Editing a minibinder against a Nitrobacter carrier domain-containing protein

The target was a carrier domain-containing protein from Nitrobacter.

Target sequence: MKDASKSEVELASLILGYLCEAAPDQAASLTVDAKILDVIDSFSFVEMFGFIEAERGAAIDLSKAGPQDLETVQSFARFLSRI

Starting minibinder: SRRRLARRLFRLLVRKYGSEEDLDEIKDELLSEIEEAGEGVGDPELLRLAKRLIRSFVRAKRVKRNGGSEEDYEEAIDELWDAFMDLIEYVHNN

Modelled complex:
């Protein structure tokens, strides 16, 4: 698997998959526009981060993120696709 | 550098997320690691923000592991998010 070459769409799917499992009551309404912290809390965000690192096979350098990059599934996937 | 310290901190938090280690030992280890990482950077504000993030993370983990009121947990995760975003914003802007 090419961890650095995952597309924005693939990364968005990983994030959505995590959110759907973490909040199954919201799963049917989740889209790439969902605000991540509306679905999970900040402690679970750390777990999600670790999940995505494992699926990528590479560390995520969050120090390159700006505040807007962590807002939605789409923005986070886009950030991840460019690092 | 600021980014290197932040990168190291985020990796440590992910590593400790699921840890069953004693919480006081986790806190001391994380604070010690960040003190060491902060040597040579010369940015006391970065160090302050990093330590705030560590303490808020351990507080949230303590409430989750040991059980507390929902109010205690909500306060802990709000503080954790604030600490996390403040650090991200600081590193982004400096």
């Amino acid at each position: 698997m090419k961890d650095a070459s995952k597309s924005e769409v693939e990364l968005a799917s990983l994030i959505l998959g995590y959110l759907c499992e973490a909040a199954p009551d919201q799963a049917a309404s989740l889209t790439v526009d969902a605000k991540i912290l509306d679905v999970i809390d900040s402690f679970s965000f750390v777990e999600m981060f670790g999940f995505i690192e494992a699926e990528r096979g590479a560390a995520i350098d969050l120090s390159k993120a700006g505040p807007q990059d962590l807002e939605t599934v789409q923005s986070f996937a886009r950030f991840l696709s460019r690092i | 550098s600021r980014r290197r310290l932040a990168r190291r901190l985020f990796r440590l938090l992910v590593r400790k997320y699921g840890s069953e280690e004693d919480l006081d030992e986790i806190k001391d280890e994380l604070l010690s690691e960040i003190e060491e990482a902060g040597e040579g950077v010369g940015d006391p504000e970065l160090l302050r923000l990093a330590k705030r993030l560590i303490r808020s993370f351990v507080r949230a983990k303590r409430v989750k592991r040991n059980g507390g009121s929902e109010e205690d947990y909500e306060e802990a995760i709000d503080e954790l998010w604030d600490a996390f975003m403040d650090l991200i914003e600081y590193v982004h802007n400096n």

All structures and outcomes described here were computed predictions, not laboratory measurements.

Round 1 made the binder edits R3K, F10P and F84N. In silico, affinity declined sharply relative to the starting design, which served as the baseline. Binder Arg3 had rested on target Ser63, Phe10 on target Leu62, and Phe84 on target Leu62 and Leu70. The variant could not be placed reliably. Proline may have disrupted helix 1, and polar asparagine probably suited the leucines poorly.

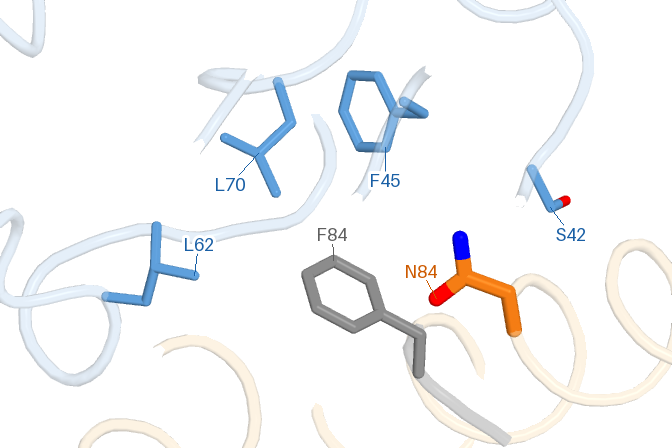
F84N is shown with the old side chain in gray, the new one in orange, and target Ser42, Phe45, Leu62 and Leu70 in blue. Dashes in these pictures mark polar contacts in a single prediction; the text follows the consensus of the predictions, so the two can differ.

Round 2 combined R7Y, L13V and I88K. The bottom line was much poorer predicted binding, with no dependable pose. In the baseline, binder Arg7 met target Asp61, Leu13 grazed target Val46, and Ile88 lay against target Leu62 and Gly66. Putting a charged lysine on that nonpolar patch was a plausible cause.

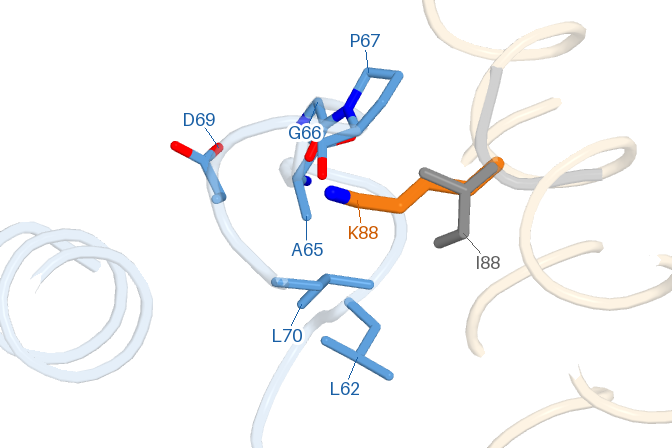
I88K, overlaid on the baseline pose, is shown near target Leu62, Gly66, Pro67 and Leu70.

Round 3 introduced I77L, L80I and E89L in helix 4. For this variant, predicted affinity fell steeply. Binder Ile77 and Leu80 had covered target Asp41 through Phe43, while Glu89 touched target Pro67. No trustworthy pose emerged to show whether the altered branching or the lost charge mattered more.

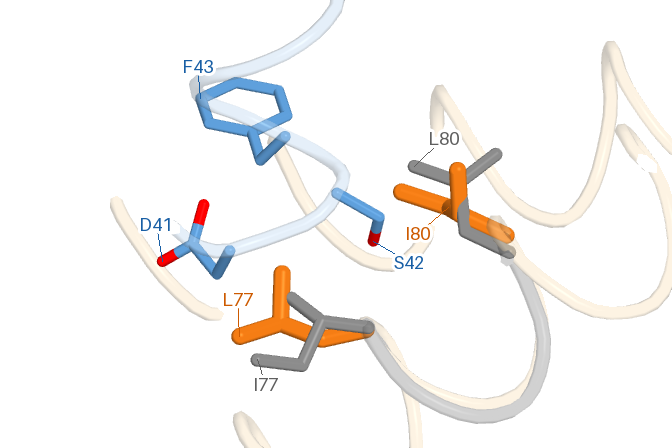
I77L and L80I are shown beside target Asp41, Ser42 and Phe43.

Round 4 tried F10L, L13F and A60I. This variant was modelled as a far weaker binder than the baseline, and its placement was uncertain. Binder Phe10 gave up the ring that had met target Leu62. Binder Leu13 and Ala60 had only brushed target Val46 and Phe43, respectively, and enlarging them may have crowded the interface or the fold.

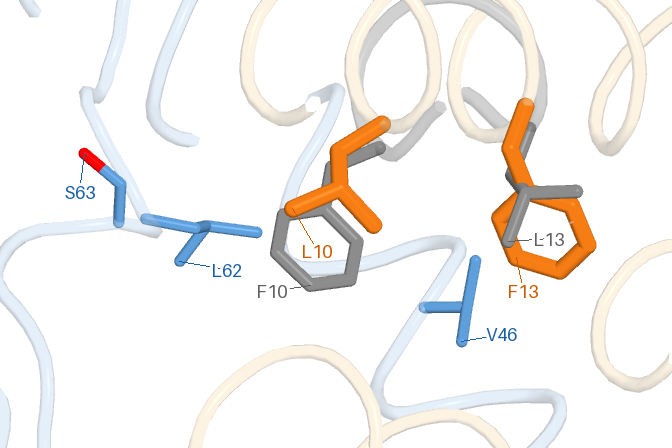
F10L and L13F are shown with target Val46, Leu62 and Ser63.

Round 5 paired R3K with M85K. According to the prediction, they made the binder much worse at holding the target. Binder Lys3 still reached target Ser63, but Lys85 lost methionine's contact with target Pro67, perhaps because a charged side chain preferred water to the proline ring. Binder Phe84 also left target Leu62 and Leu70.

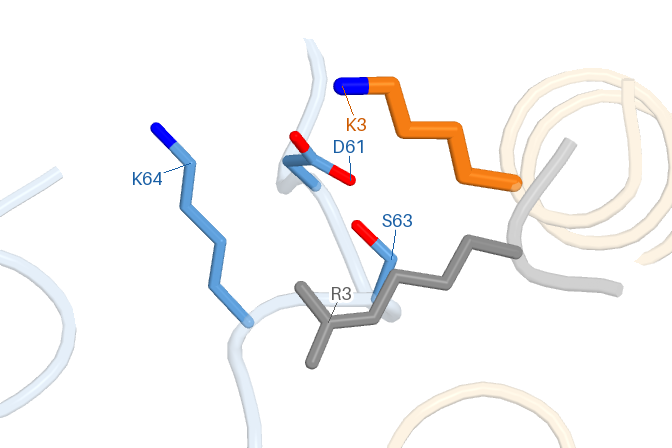
R3K is shown near target Asp61, Ser63 and Lys64.

Round 6 made the single edit I77T. In silico, affinity improved, and this variant became the baseline. Like isoleucine, binder Thr77 sat against target Asp41 and made a backbone hydrogen bond to target Ser42, so a smaller, polar side chain may simply have suited this polar spot better. Elsewhere, binder Arg11 gained a salt bridge to target Glu53, while binder Tyr17 released target Phe43, Val46 and Glu47.

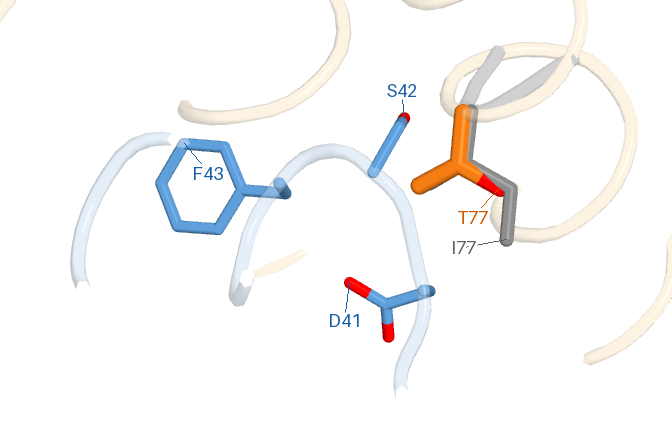
I77T is shown beside target Asp41, Ser42 and Phe43.

Round 7 tested K64L and M85F. The bottom line was far poorer computed binding. Binder Leu64 stayed on target Phe43, but Phe85 met target Leu37 and Leu70 instead of Pro67, and the salt bridge to target Glu53 disappeared. The added hydrophobic contacts apparently did not make up for those lost.

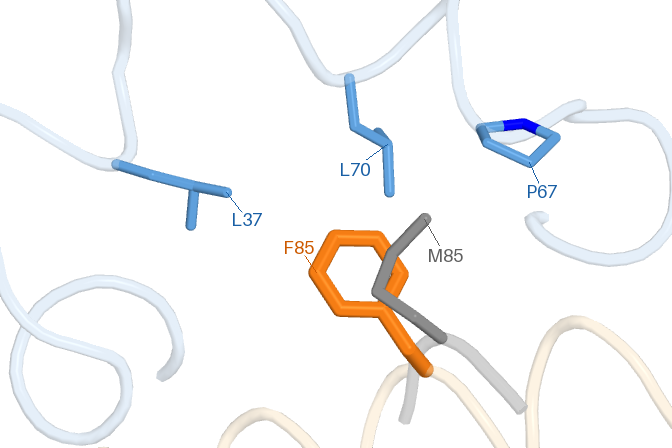
M85F is shown with target Leu37, Pro67 and Leu70.

Round 8 placed V14W in helix 1. For this variant, predicted affinity fell far below the baseline. Binder Val14 had nestled against target Phe49, whereas tryptophan lay across target Val46, Glu47 and Gly50. Binder Ile88 and His92 also lost target Gly66, suggesting that the bulky ring shifted how the whole binder sat.

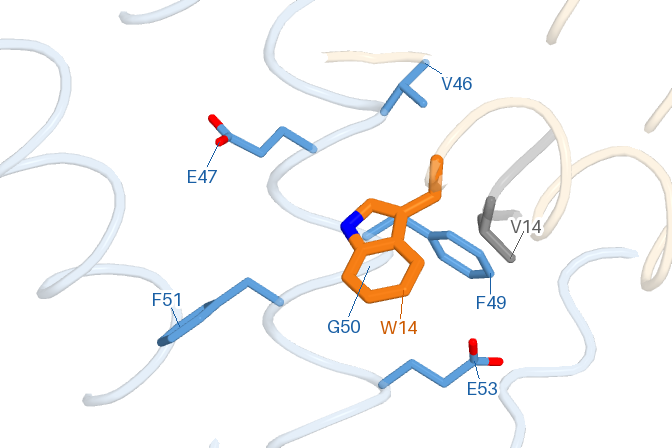
V14W is shown among target Val46, Glu47, Phe49 and Gly50.

Round 9 combined K61N, Y73F and L80M. The variant was predicted to be a much weaker binder than the baseline. Each new side chain touched target Phe43. However, binder Phe73 lacked tyrosine's hydroxyl and lost the hydrogen bond to target Asp41, and Met80 lost leucine's contact with target Ser42. A looser grip on this polar pair was a likely cost.

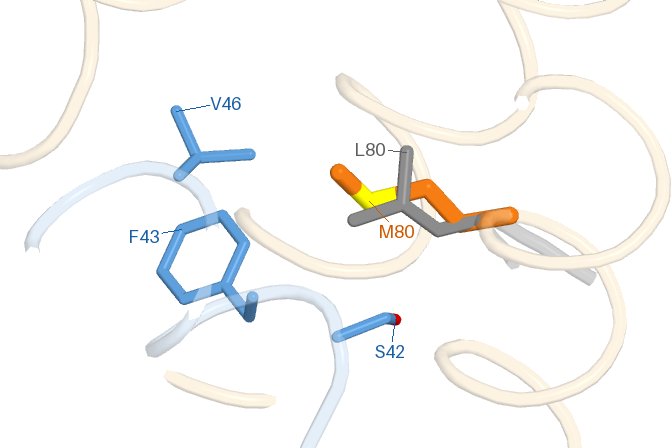
L80M is shown near target Ser42, Phe43 and Val46.

Round 10 paired R7K with W81F. According to the prediction, they made the binder worse at holding the target. Binder Lys7 touched target Asp61 without arginine's salt bridge. Binder Phe81 kept target Leu37 but lost tryptophan's contacts with target Ser42 and Phe45. Either loss could have contributed, even though both edits preserved their chemical class.

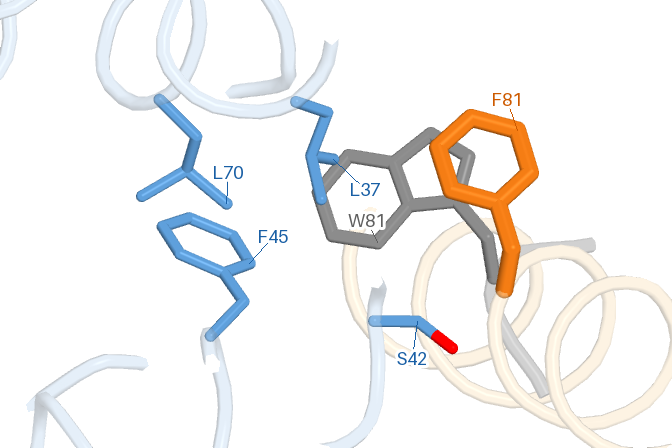
W81F is shown with target Leu37, Ser42, Phe45 and Leu70.

Round 11 introduced R7H and H92F. In silico, affinity improved over the baseline, and both edits were carried forward. Binder His7 replaced the salt bridge to target Asp61 with a hydrogen bond. Binder Phe92 covered target Gly66 and Pro67 as histidine had, and its less polar ring may have matched that loop better. Neither edit was tested alone, so the credit could not be divided.

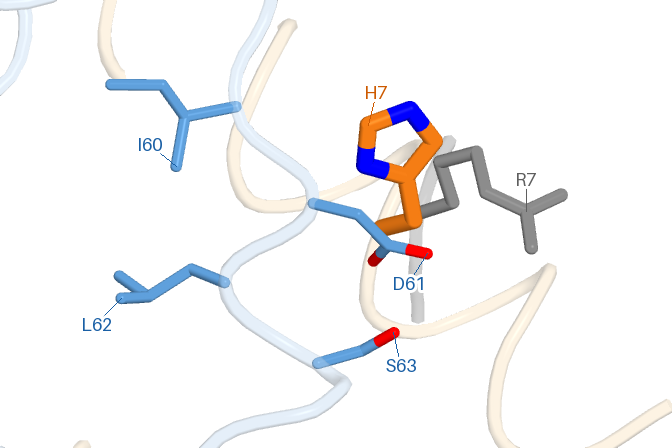
R7H is shown beside target Ile60, Asp61, Leu62 and Ser63.

Round 12 tried E29R, W81G and L87V. The bottom line was improved predicted binding, and all three joined the baseline. Binder positions 29 and 87 made no lasting target contact before or after. Binder Gly81 gave up tryptophan's packing on target Leu37, Ser42, Phe45 and Leu70 but formed a backbone hydrogen bond to Ser42, while binder Phe84 gained target Val46 and Phe49. Removing the ring altogether, rather than shrinking it as in round 10, may have let helix 4 settle closer, though the other edits could also have helped.

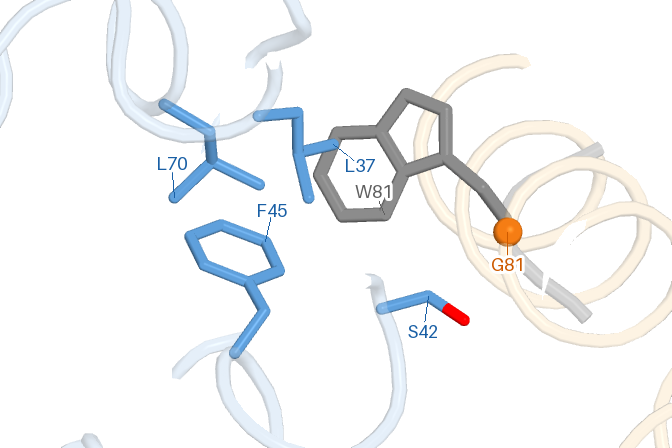
W81G is shown with target Leu37, Ser42, Phe45 and Leu70.

Round 13 made only F92I. For this variant, computed affinity fell sharply. Binder Phe92 had lain against target Gly66 and Pro67, which isoleucine scarcely reached. Glycine and proline offer a good surface for a flat ring, and a shorter, branched side chain apparently could not cover it, however hydrophobic.

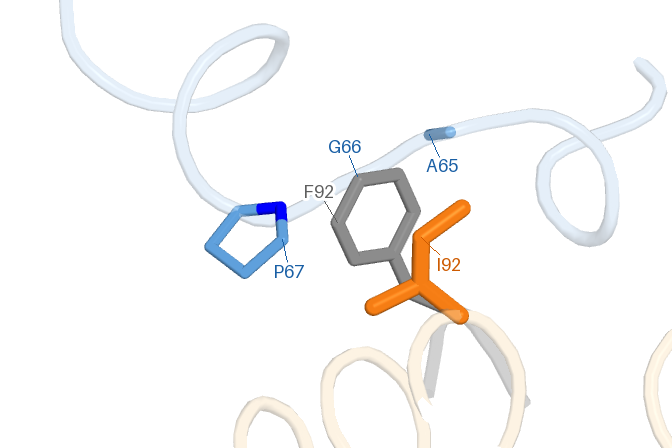
F92I is shown near target Ala65, Gly66 and Pro67.

Round 14 combined K61Q, M85K and F92W. This variant was modelled as a far weaker binder than the baseline, with no reliable placement. Binder Lys61 had leaned on target Phe43, and binder Met85 and Phe92 on target Pro67. Lysine at 85 had also accompanied the decline in round 5, but an oversized ring at 92 or the shorter glutamine could have contributed.

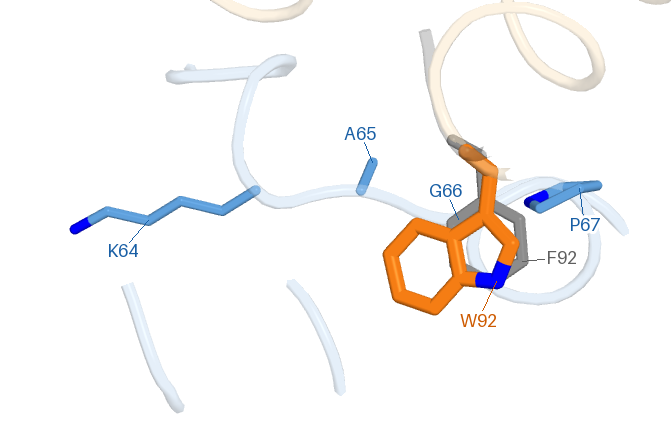
F92W is shown beside target Lys64, Ala65, Gly66 and Pro67.

Round 15 tested F57I and Y73E. According to the prediction, they made the binder much worse at holding the target, and no convincing pose was found. Binder Phe57 had covered target Phe43 and Val46, and Tyr73 had hydrogen-bonded to target Asp41. Isoleucine may have left a gap, while glutamate probably repelled the aspartate.

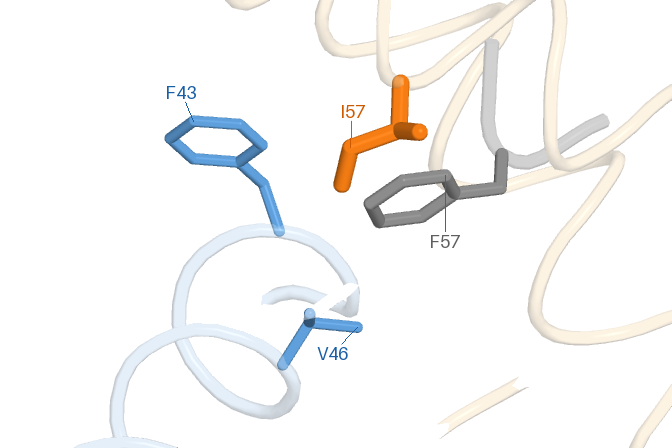
F57I is shown with target Phe43 and Val46.

Round 16 introduced A6T, L13W and I88L. In silico, affinity declined greatly relative to the baseline. Binder Thr6 lost alanine's faint contact with target Ser63, and Trp13 pressed on target Val46, which leucine had only grazed. Binder Leu88 kept target Leu70 but traded Gly66 and Pro67 for Leu62. Binder His7 and Val14 lost target Asp61 and Phe49, respectively, suggesting that helix 1 had been displaced.

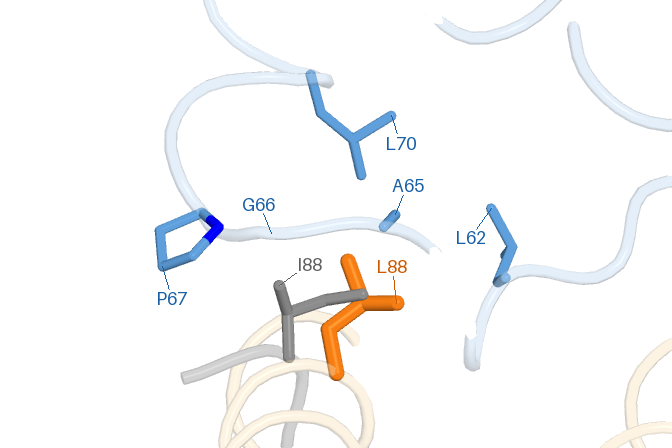
I88L is shown among target Leu62, Gly66, Pro67 and Leu70.

The best design overall came from round 12 and carried R7H, E29R, I77T, W81G, L87V and H92F. It was predicted to bind far better than the starting design, with a confidently modelled interface.

Final minibinder: SRRRLAHRLFRLLVRKYGSEEDLDEIKDRLLSEIEEAGEGVGDPELLRLAKRLIRSFVRAKRVKRNGGSEEDYEEATDELGDAFMDVIEYVFNN

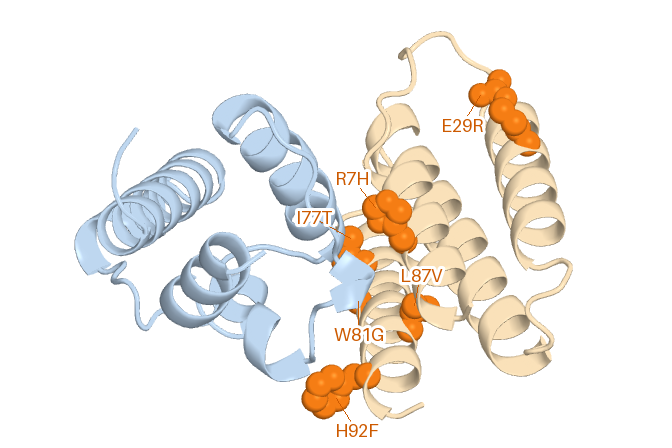
The whole final complex is shown with the target in pale blue, the binder in pale orange, and side chains that differ from the start as orange spheres.

The predictions favored a binder whose helix 4 met target Asp41 and Ser42 with small side chains and hydrogen bonds. That meant threonine at 77 and, as part of a combined change, glycine at 81, with Tyr73 bonding to the aspartate. Around target Phe43, Phe45, Val46 and Phe49, they favored keeping the binder's hydrophobic Phe57, Leu80 and Phe84, a compact Val14, and the long chains of Lys61 and Lys64.

Along target Gly66, Pro67 and Leu70, they favored nonpolar Met85 and Ile88 and a phenyl ring at binder position 92, with Glu89 alongside. On helix 1, the preferred design kept Phe10 against target Leu62, with His7 hydrogen-bonded to target Asp61 and Arg11 paired with target Glu53.

The clearest things to avoid, each tested alone, were bulky tryptophan at binder position 14 and isoleucine at 92. Combined edits also argued, less directly, against proline in helix 1, lysine at 85 or 88, large rings at 13, and replacing Tyr73. Across these predictions, matching the local shape and polarity of the target seemed to matter more than adding hydrophobic bulk.